Side-chain changes in a minibinder against a rosid PH domain-containing protein

The target, a PH domain-containing protein from rosids (possibly one domain of it): MSMSNALDFVSKGGELLKRTRKGALHWKQVSFNVNSNFQVVAKLKSKHVAGTFTKKKKCVVTGVHHDIPVWNGREKEDGGEKAYFGIITTDRVVEFECQSKGDMQMWTEGIQQMLNYCSNMI

The starting binder, 79 residues long: NEERRRRRRELRRVMRRLLRYLERAEEAEEESEEERSSYEGVAEDEEPLLQLARGMSPEEISFVMMILRQVRRRREAAQ

This is the structural model for those sequences.
Amino acid sequence: MSMSNALDFVSKGGELLKRTRKGALHWKQVSFNVNSNFQVVAKLKSKHVAGTFTKKKKCVVTGVHHDIPVWNGREKEDGGEKAYFGIITTDRVVEFECQSKGDMQMWTEGIQQMLNYCSNMI
Amino acid sequence: NEERRRRRRELRRVMRRLLRYLERAEEAEEESEEERSSYEGVAEDEEPLLQLARGMSPEEISFVMMILRQVRRRREAAQ
């Protein structure tokens, strides 16, 4: 996919399955943008049971991992289609499951392009 | 080298202004306030930014163009 396509993709964002430290899985609405201090920021919104109410979380992203192995216990659900990536934050690496390798590549490419831009602006 | 450093500083200043504009606009939407950030100098920033971008890498150009598209979309929505 084109470089500009991946940037627009991650800036618009989408739903990703996130794994907690205890292994619980939660759907998040996730997007990535650059703030006015030239940092890449992930915005994660939790979906409330009742619908539209969302609790927002923002974290600074310093890197991306695009070769996260299949999560333990998820092997039987995928016919080899799902793919994983992680973002490096100040607190920890946050891991996500995508529905396909193509989706994962769009996410990681877009995030990496933003990281590259921020690095060049320093 | 001095000219290159000066161009980098100016590029950073212009981009910071555009990113701040987008940041404030997003904050206003999230707080459900009807008041929107208005930056009437945005069109004037686009021309200098595009000229500064001529020496940038393809990755930098791609990001700058994305930001300009977002700024244009928000300006059009505000009309």

The site on the target combined hydrophobic residues (Leu7, Val34, Phe38, Met114, Tyr117, Met121) with polar ones, including Asp8, Ser36 and Lys43. The binder met it with helices 1 and 3. All structures and binding outcomes here were computed, and none was tested experimentally. Each design was built from and compared with the reference, meaning the best design so far.

1. With R12W/M15I/L19V/F63M, predicted affinity fell sharply, and the start remained the reference. The binder's Arg12, Met15 and Leu19 had all rested against target Phe38, while its Phe63 had reached target Leu7, Val34, Met114 and Tyr117. The variant could not be placed reliably, and no single mutation could be blamed.

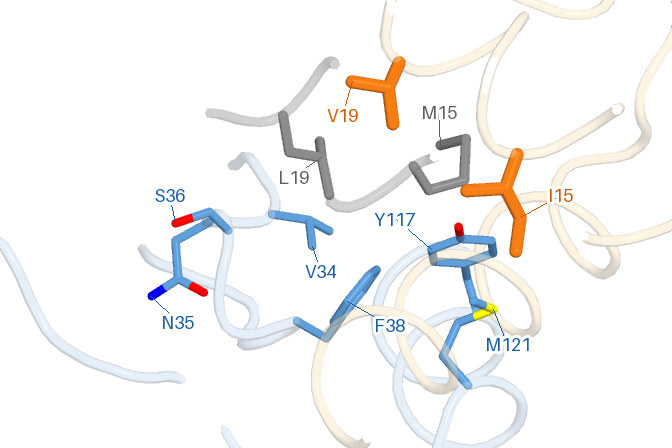
L19V and M15I overlaid on the reference pose, with old side chains gray, new ones orange and target residues, including Val34, Phe38 and Tyr117, blue. Here and below, any dashes link polar atoms that lie close in one sampled model; the discussion ignores those that don't recur across predictions.

2. The change was L11M/R12M/R20S/E30K, and the computed verdict was strongly destabilizing for binding. No trustworthy complex emerged. The binder's Leu11 and Arg12 had touched target Met121, and its Glu30 had paired with target Lys43 and Lys56. A lysine facing those lysines may have been repelled.

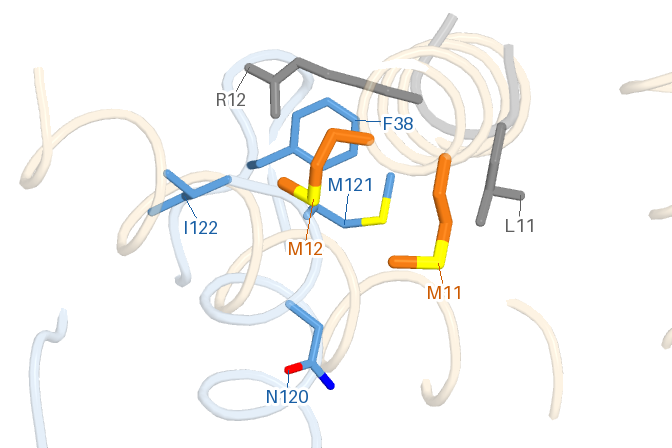
R12M and L11M overlaid on the reference pose, near target Phe38, Asn120 and Met121.

3. As a result of L19R, modelled affinity decreased steeply, leaving no dependable binding mode. Leu19, on binder helix 1, had nestled against target Val34, Asn35, Ser36 and Phe38. This lone substitution suggested that the spot could not accommodate a long, charged side chain.

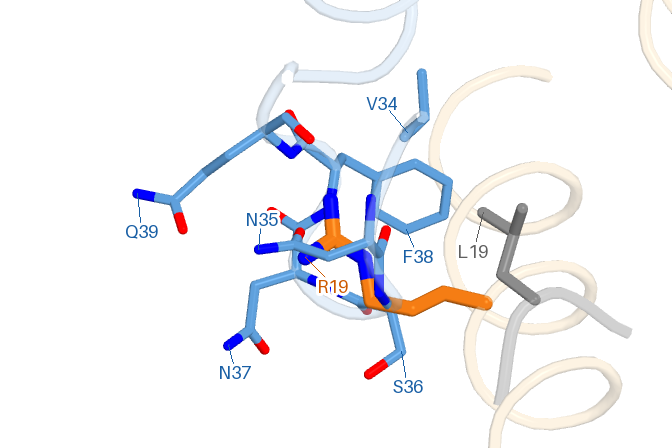
L19R overlaid on the reference pose, with target Val34 through Gln39.

4. With R16E/S57M/E60D/F63I, predicted affinity fell. On the target, Ser36 lost its contacts with binder position 16, Val34 lost position 63, and Asn120 kept only a hydrogen bond to position 60. Met57 found no lasting partner. The shorter side chains may have covered the site less well, although binder Met15 gained target Met121.

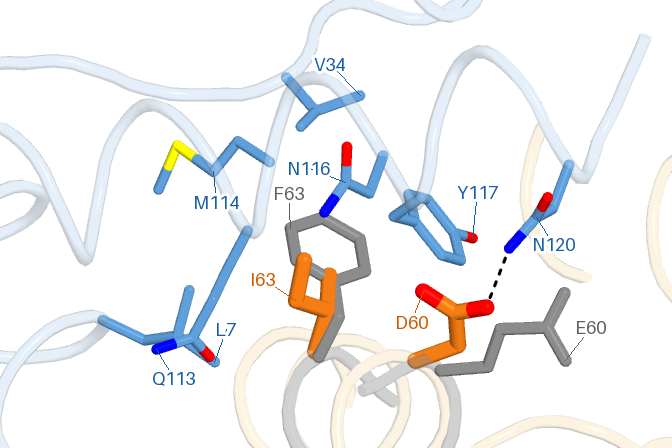
F63I and E60D near target Leu7, Val34, Tyr117 and Asn120.

5. For E26D/E46I/S62M/M66F, the computed verdict was stabilizing, and this design became the reference. On binder helix 3, Met62 lay against target Met3, Ser4 and Gln113, which serine had only grazed. Phe66 kept methionine's contacts with target Leu7, Asp8 and Met114 and added Ser11. Fuller packing plausibly outweighed the lost salt bridge from position 26 to target Lys43. Ile46, on helix 2, stayed out of the interface.

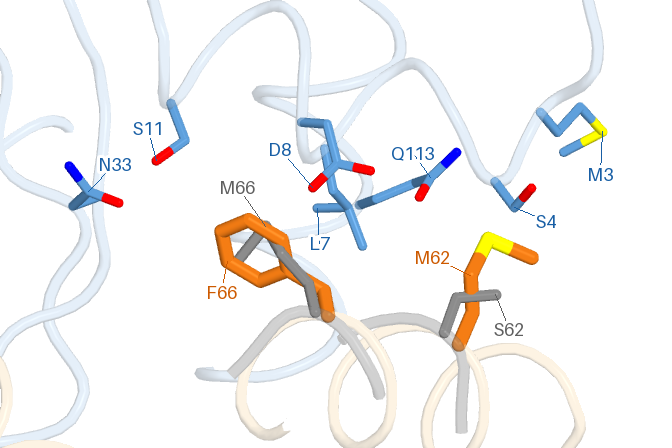
M66F and S62M near target Met3, Ser4, Leu7 and Ser11.

6. As a result of R8W/R16E/E23D/R69L, expected affinity decreased. Leu69 gave up the salt bridge to target Asp8, Trp8 traded a hydrogen bond to the target Asn120 backbone for packing, and Glu16 let go of target Ser36. Asp23 kept its hydrogen bonds to that serine, so the cost may have lain with the other mutations.

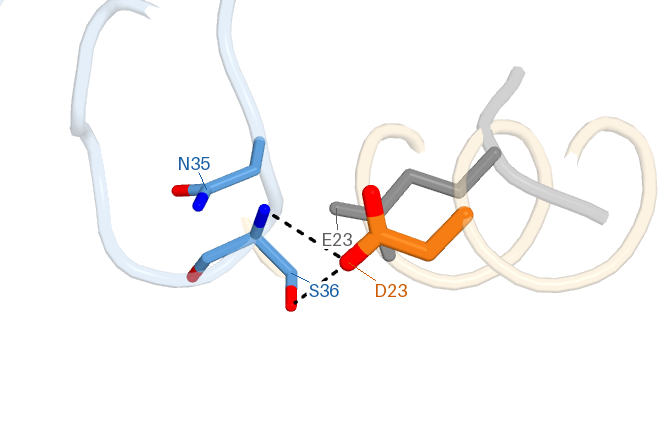
E23D beside target Asn35 and Ser36.

7. With F63L, predicted affinity rose, and the mutation was carried forward. Phenylalanine had contacted target Leu7, Val34 and Tyr117, whereas leucine met Phe38, Tyr117 and Met121. Binder Met15 shifted from target Tyr117 to Met121, and binder Asp26 gained salt bridges to target Lys43 and Lys58. Leucine may have let both helices settle better, despite some lost contact with target Asp8.

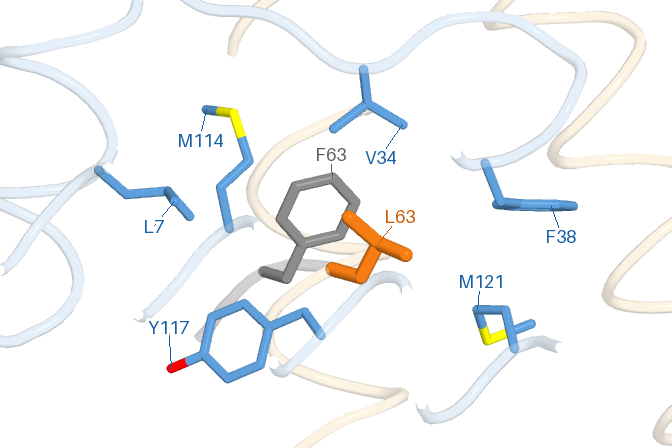
F63L among target Leu7, Val34, Phe38, Tyr117 and Met121.

8. The change was R16T/D26N/L63M/Q70I, and it was predicted to weaken binding greatly. Neutral Asn26 lost the salt bridges, Ile70 could not hydrogen-bond to target Ser11, and Thr16 hardly reached the target. Met63 left target Phe38 and Met121 for Leu7, Val34 and Met114, resembling the earlier phenylalanine and perhaps undoing leucine's benefit.

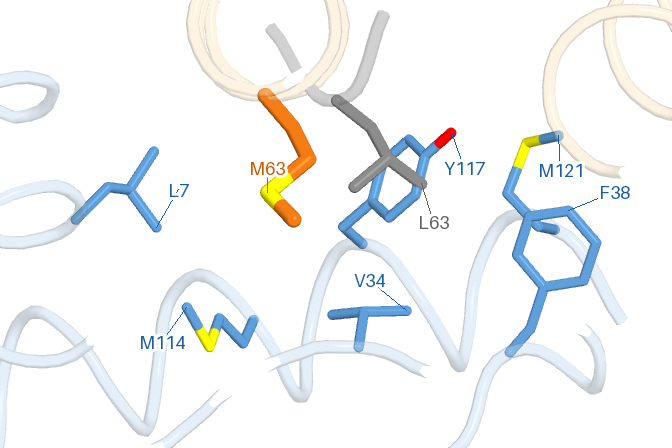
L63M among target Leu7, Val34, Phe38, Met114 and Tyr117.

9. After R73M, modelled affinity held about level, and the reference kept its arginine. That helix 3 residue had only brushed target Asp8, and methionine made no persistent contact, so there was apparently little to lose.

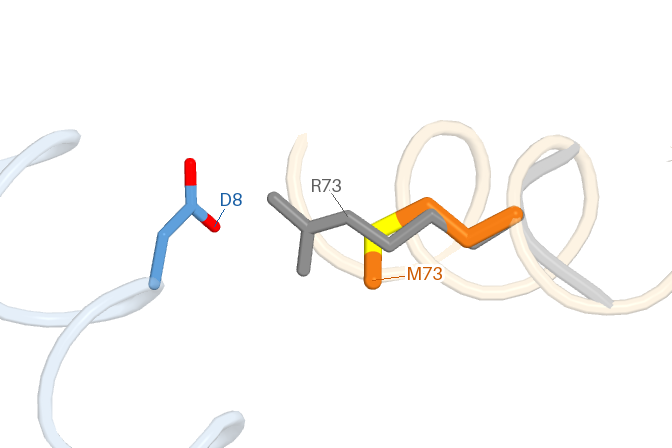
R73M beside target Asp8.

10. With L19M/E23Q/E30V/F66H, predicted affinity fell a long way. Met19 retained leucine's partners, but Gln23 lost the hydrogen bonds to target Ser36, Val30 lost the salt bridge to target Lys43, and the more polar His66 no longer reached target Ser11. Those losses seemed the likelier causes.

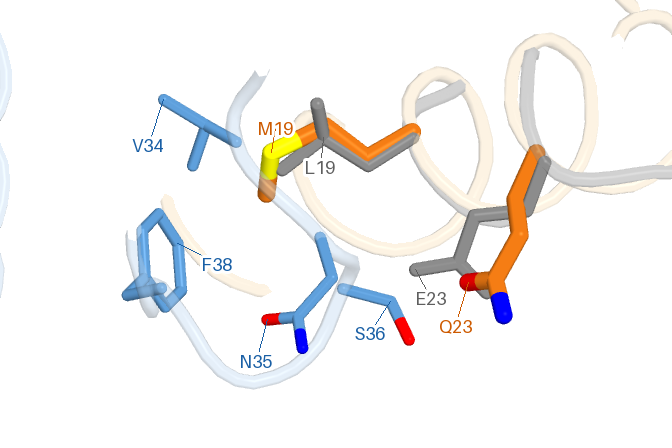
L19M and E23Q near target Val34, Asn35, Ser36 and Phe38.

11. For E23K/D26E/E59H/L63I, the computed verdict was heavily destabilizing. Lys23 came away from target Asn35 and Ser36, Glu26 bridged only to target Lys43, and His59 moved from target Tyr117 and Asn120 to Gln113. Ile63 lost target Phe38 and Met121, hinting that side-chain shape mattered there as well as hydrophobicity.

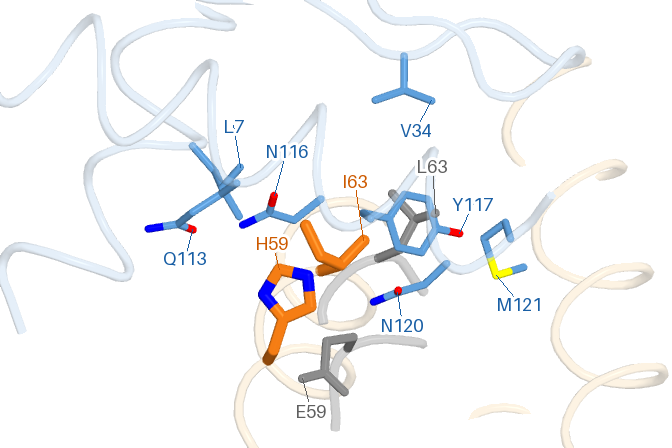
L63I and E59H near target Leu7, Gln113, Tyr117 and Met121.

12. As a result of R8K/L63A/F66Q/R73N, expected affinity decreased drastically, with no credible complex to inspect. The binder's Leu63 had covered target Phe38, Tyr117 and Met121, and its Phe66 had covered target Leu7, Ser11 and Met114. Shrinking one and making the other polar probably removed much of helix 3's hydrophobic grip.

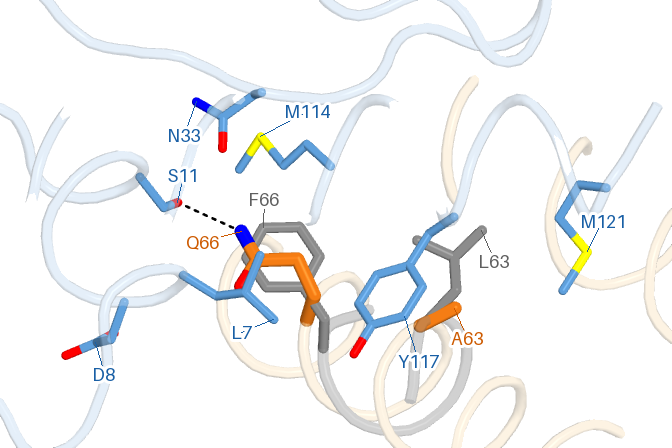
F66Q and L63A near target Leu7, Met114, Tyr117 and Met121.

13. With N1S/R12K/R16I/E60D, predicted affinity rose, and all four mutations entered the reference. Ile16 leaned on target Phe38 where arginine had touched Ser36. Lys12 released target Phe38 but kept the packing and backbone hydrogen bond with target Met121. Ser1 and Asp60 had little or no contact. Placing an aliphatic group against the aromatic ring was a plausible gain, though R16I was never tested alone.

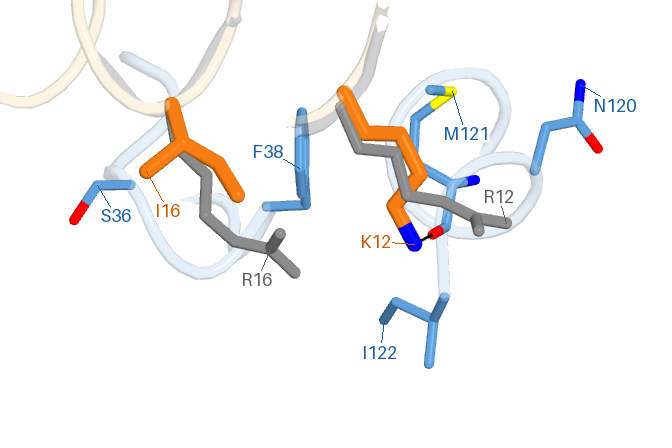
R12K and R16I near target Ser36, Phe38 and Met121.

14. The change was E23M/M62Y/F66V/R73K, and the prediction was far weaker binding, with no reliable placement. Methionine could not replace binder Glu23's hydrogen bonds to target Ser36. Valine may also have underfilled the space by target Leu7 and Met114, and tyrosine may have crowded target Met3 and Ser4.

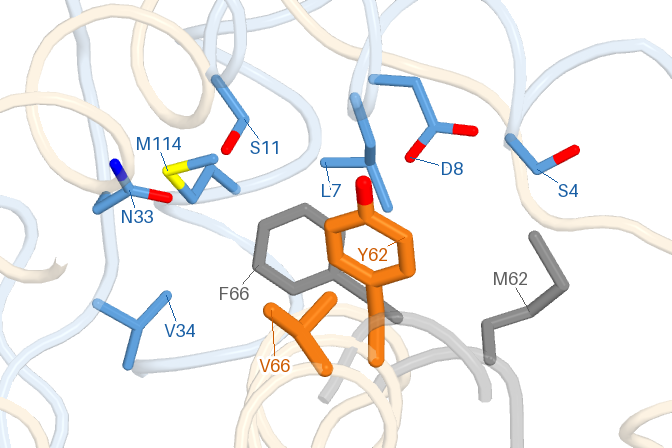
F66V and M62Y overlaid on the reference pose, near target Ser4, Leu7 and Met114.

15. After E59A, computed affinity roughly held, and the mutation was not kept. Alanine touched target Tyr117 as glutamate had, suggesting that the carboxylate added little at this helix 3 position.

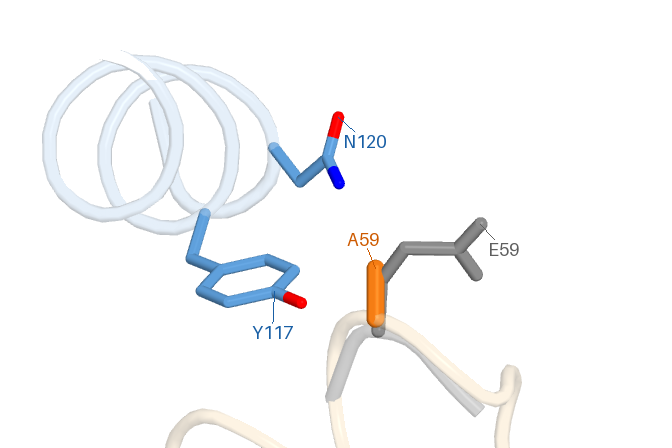
E59A beside target Tyr117 and Asn120.

16. With R8L/R20Q/D60Q/F66L, predicted affinity fell. Leu8 lost arginine's hold on target Asn120 and Met121, while Leu66 kept target Leu7 but exchanged Ser11 and Met114 for Met3. Binder Leu63 also slipped off target Phe38. New packing between Gln60 and target Met121 apparently did not compensate.

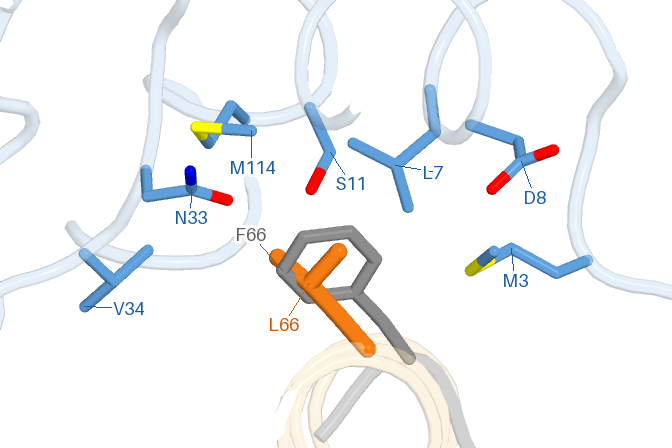
F66L among target Met3, Leu7, Ser11 and Met114.

The best overall was design 13, predicted to bind far better than the start through a confidently modelled interface. It carried N1S/R12K/R16I/E26D/E46I/E60D/S62M/F63L/M66F.

Its sequence: SEERRRRRRELKRVMIRLLRYLERADEAEEESEEERSSYEGVAEDIEPLLQLARGMSPEDIMLVMFILRQVRRRREAAQ

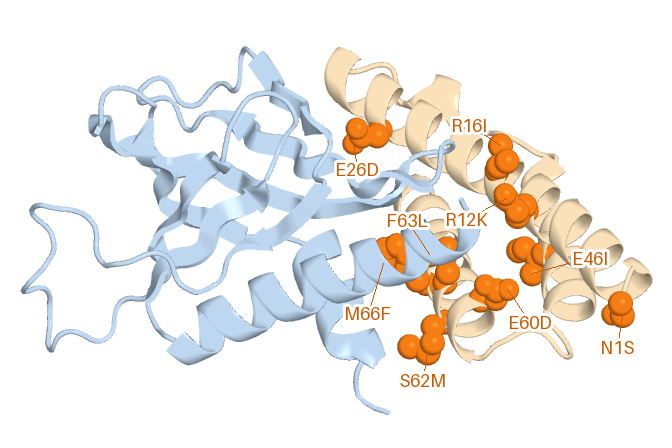
The whole final complex, with the target pale blue, the binder pale orange and side chains that differ from the start as orange spheres.

The predictions favored a hydrophobic face shared between two binder helices. Met15, Ile16 and Leu19 on helix 1 gathered around target Phe38. On helix 3, Met62 covered target Met3 and Ser4, Leu63 fitted against target Phe38, Tyr117 and Met121, and the aromatic Phe66 spanned target Leu7, Ser11 and Met114. Around that face, they favored matched polar partners: basic residues at 8 and 12 for the target backbone at Asn120 and Met121, Glu23 for target Ser36, acids at 26 and 30 for the target lysines, Arg69 for target Asp8 and Gln70 for target Ser11. Binder positions 59 and 73 each tolerated losing their charge.

The clearest things to avoid were arginine at 19 and phenylalanine in place of leucine at 63. On the weaker evidence of combined mutations, the predictions also disfavored removing the acids at 23, 26 and 30, other replacements for Leu63, and smaller or more polar side chains at 66.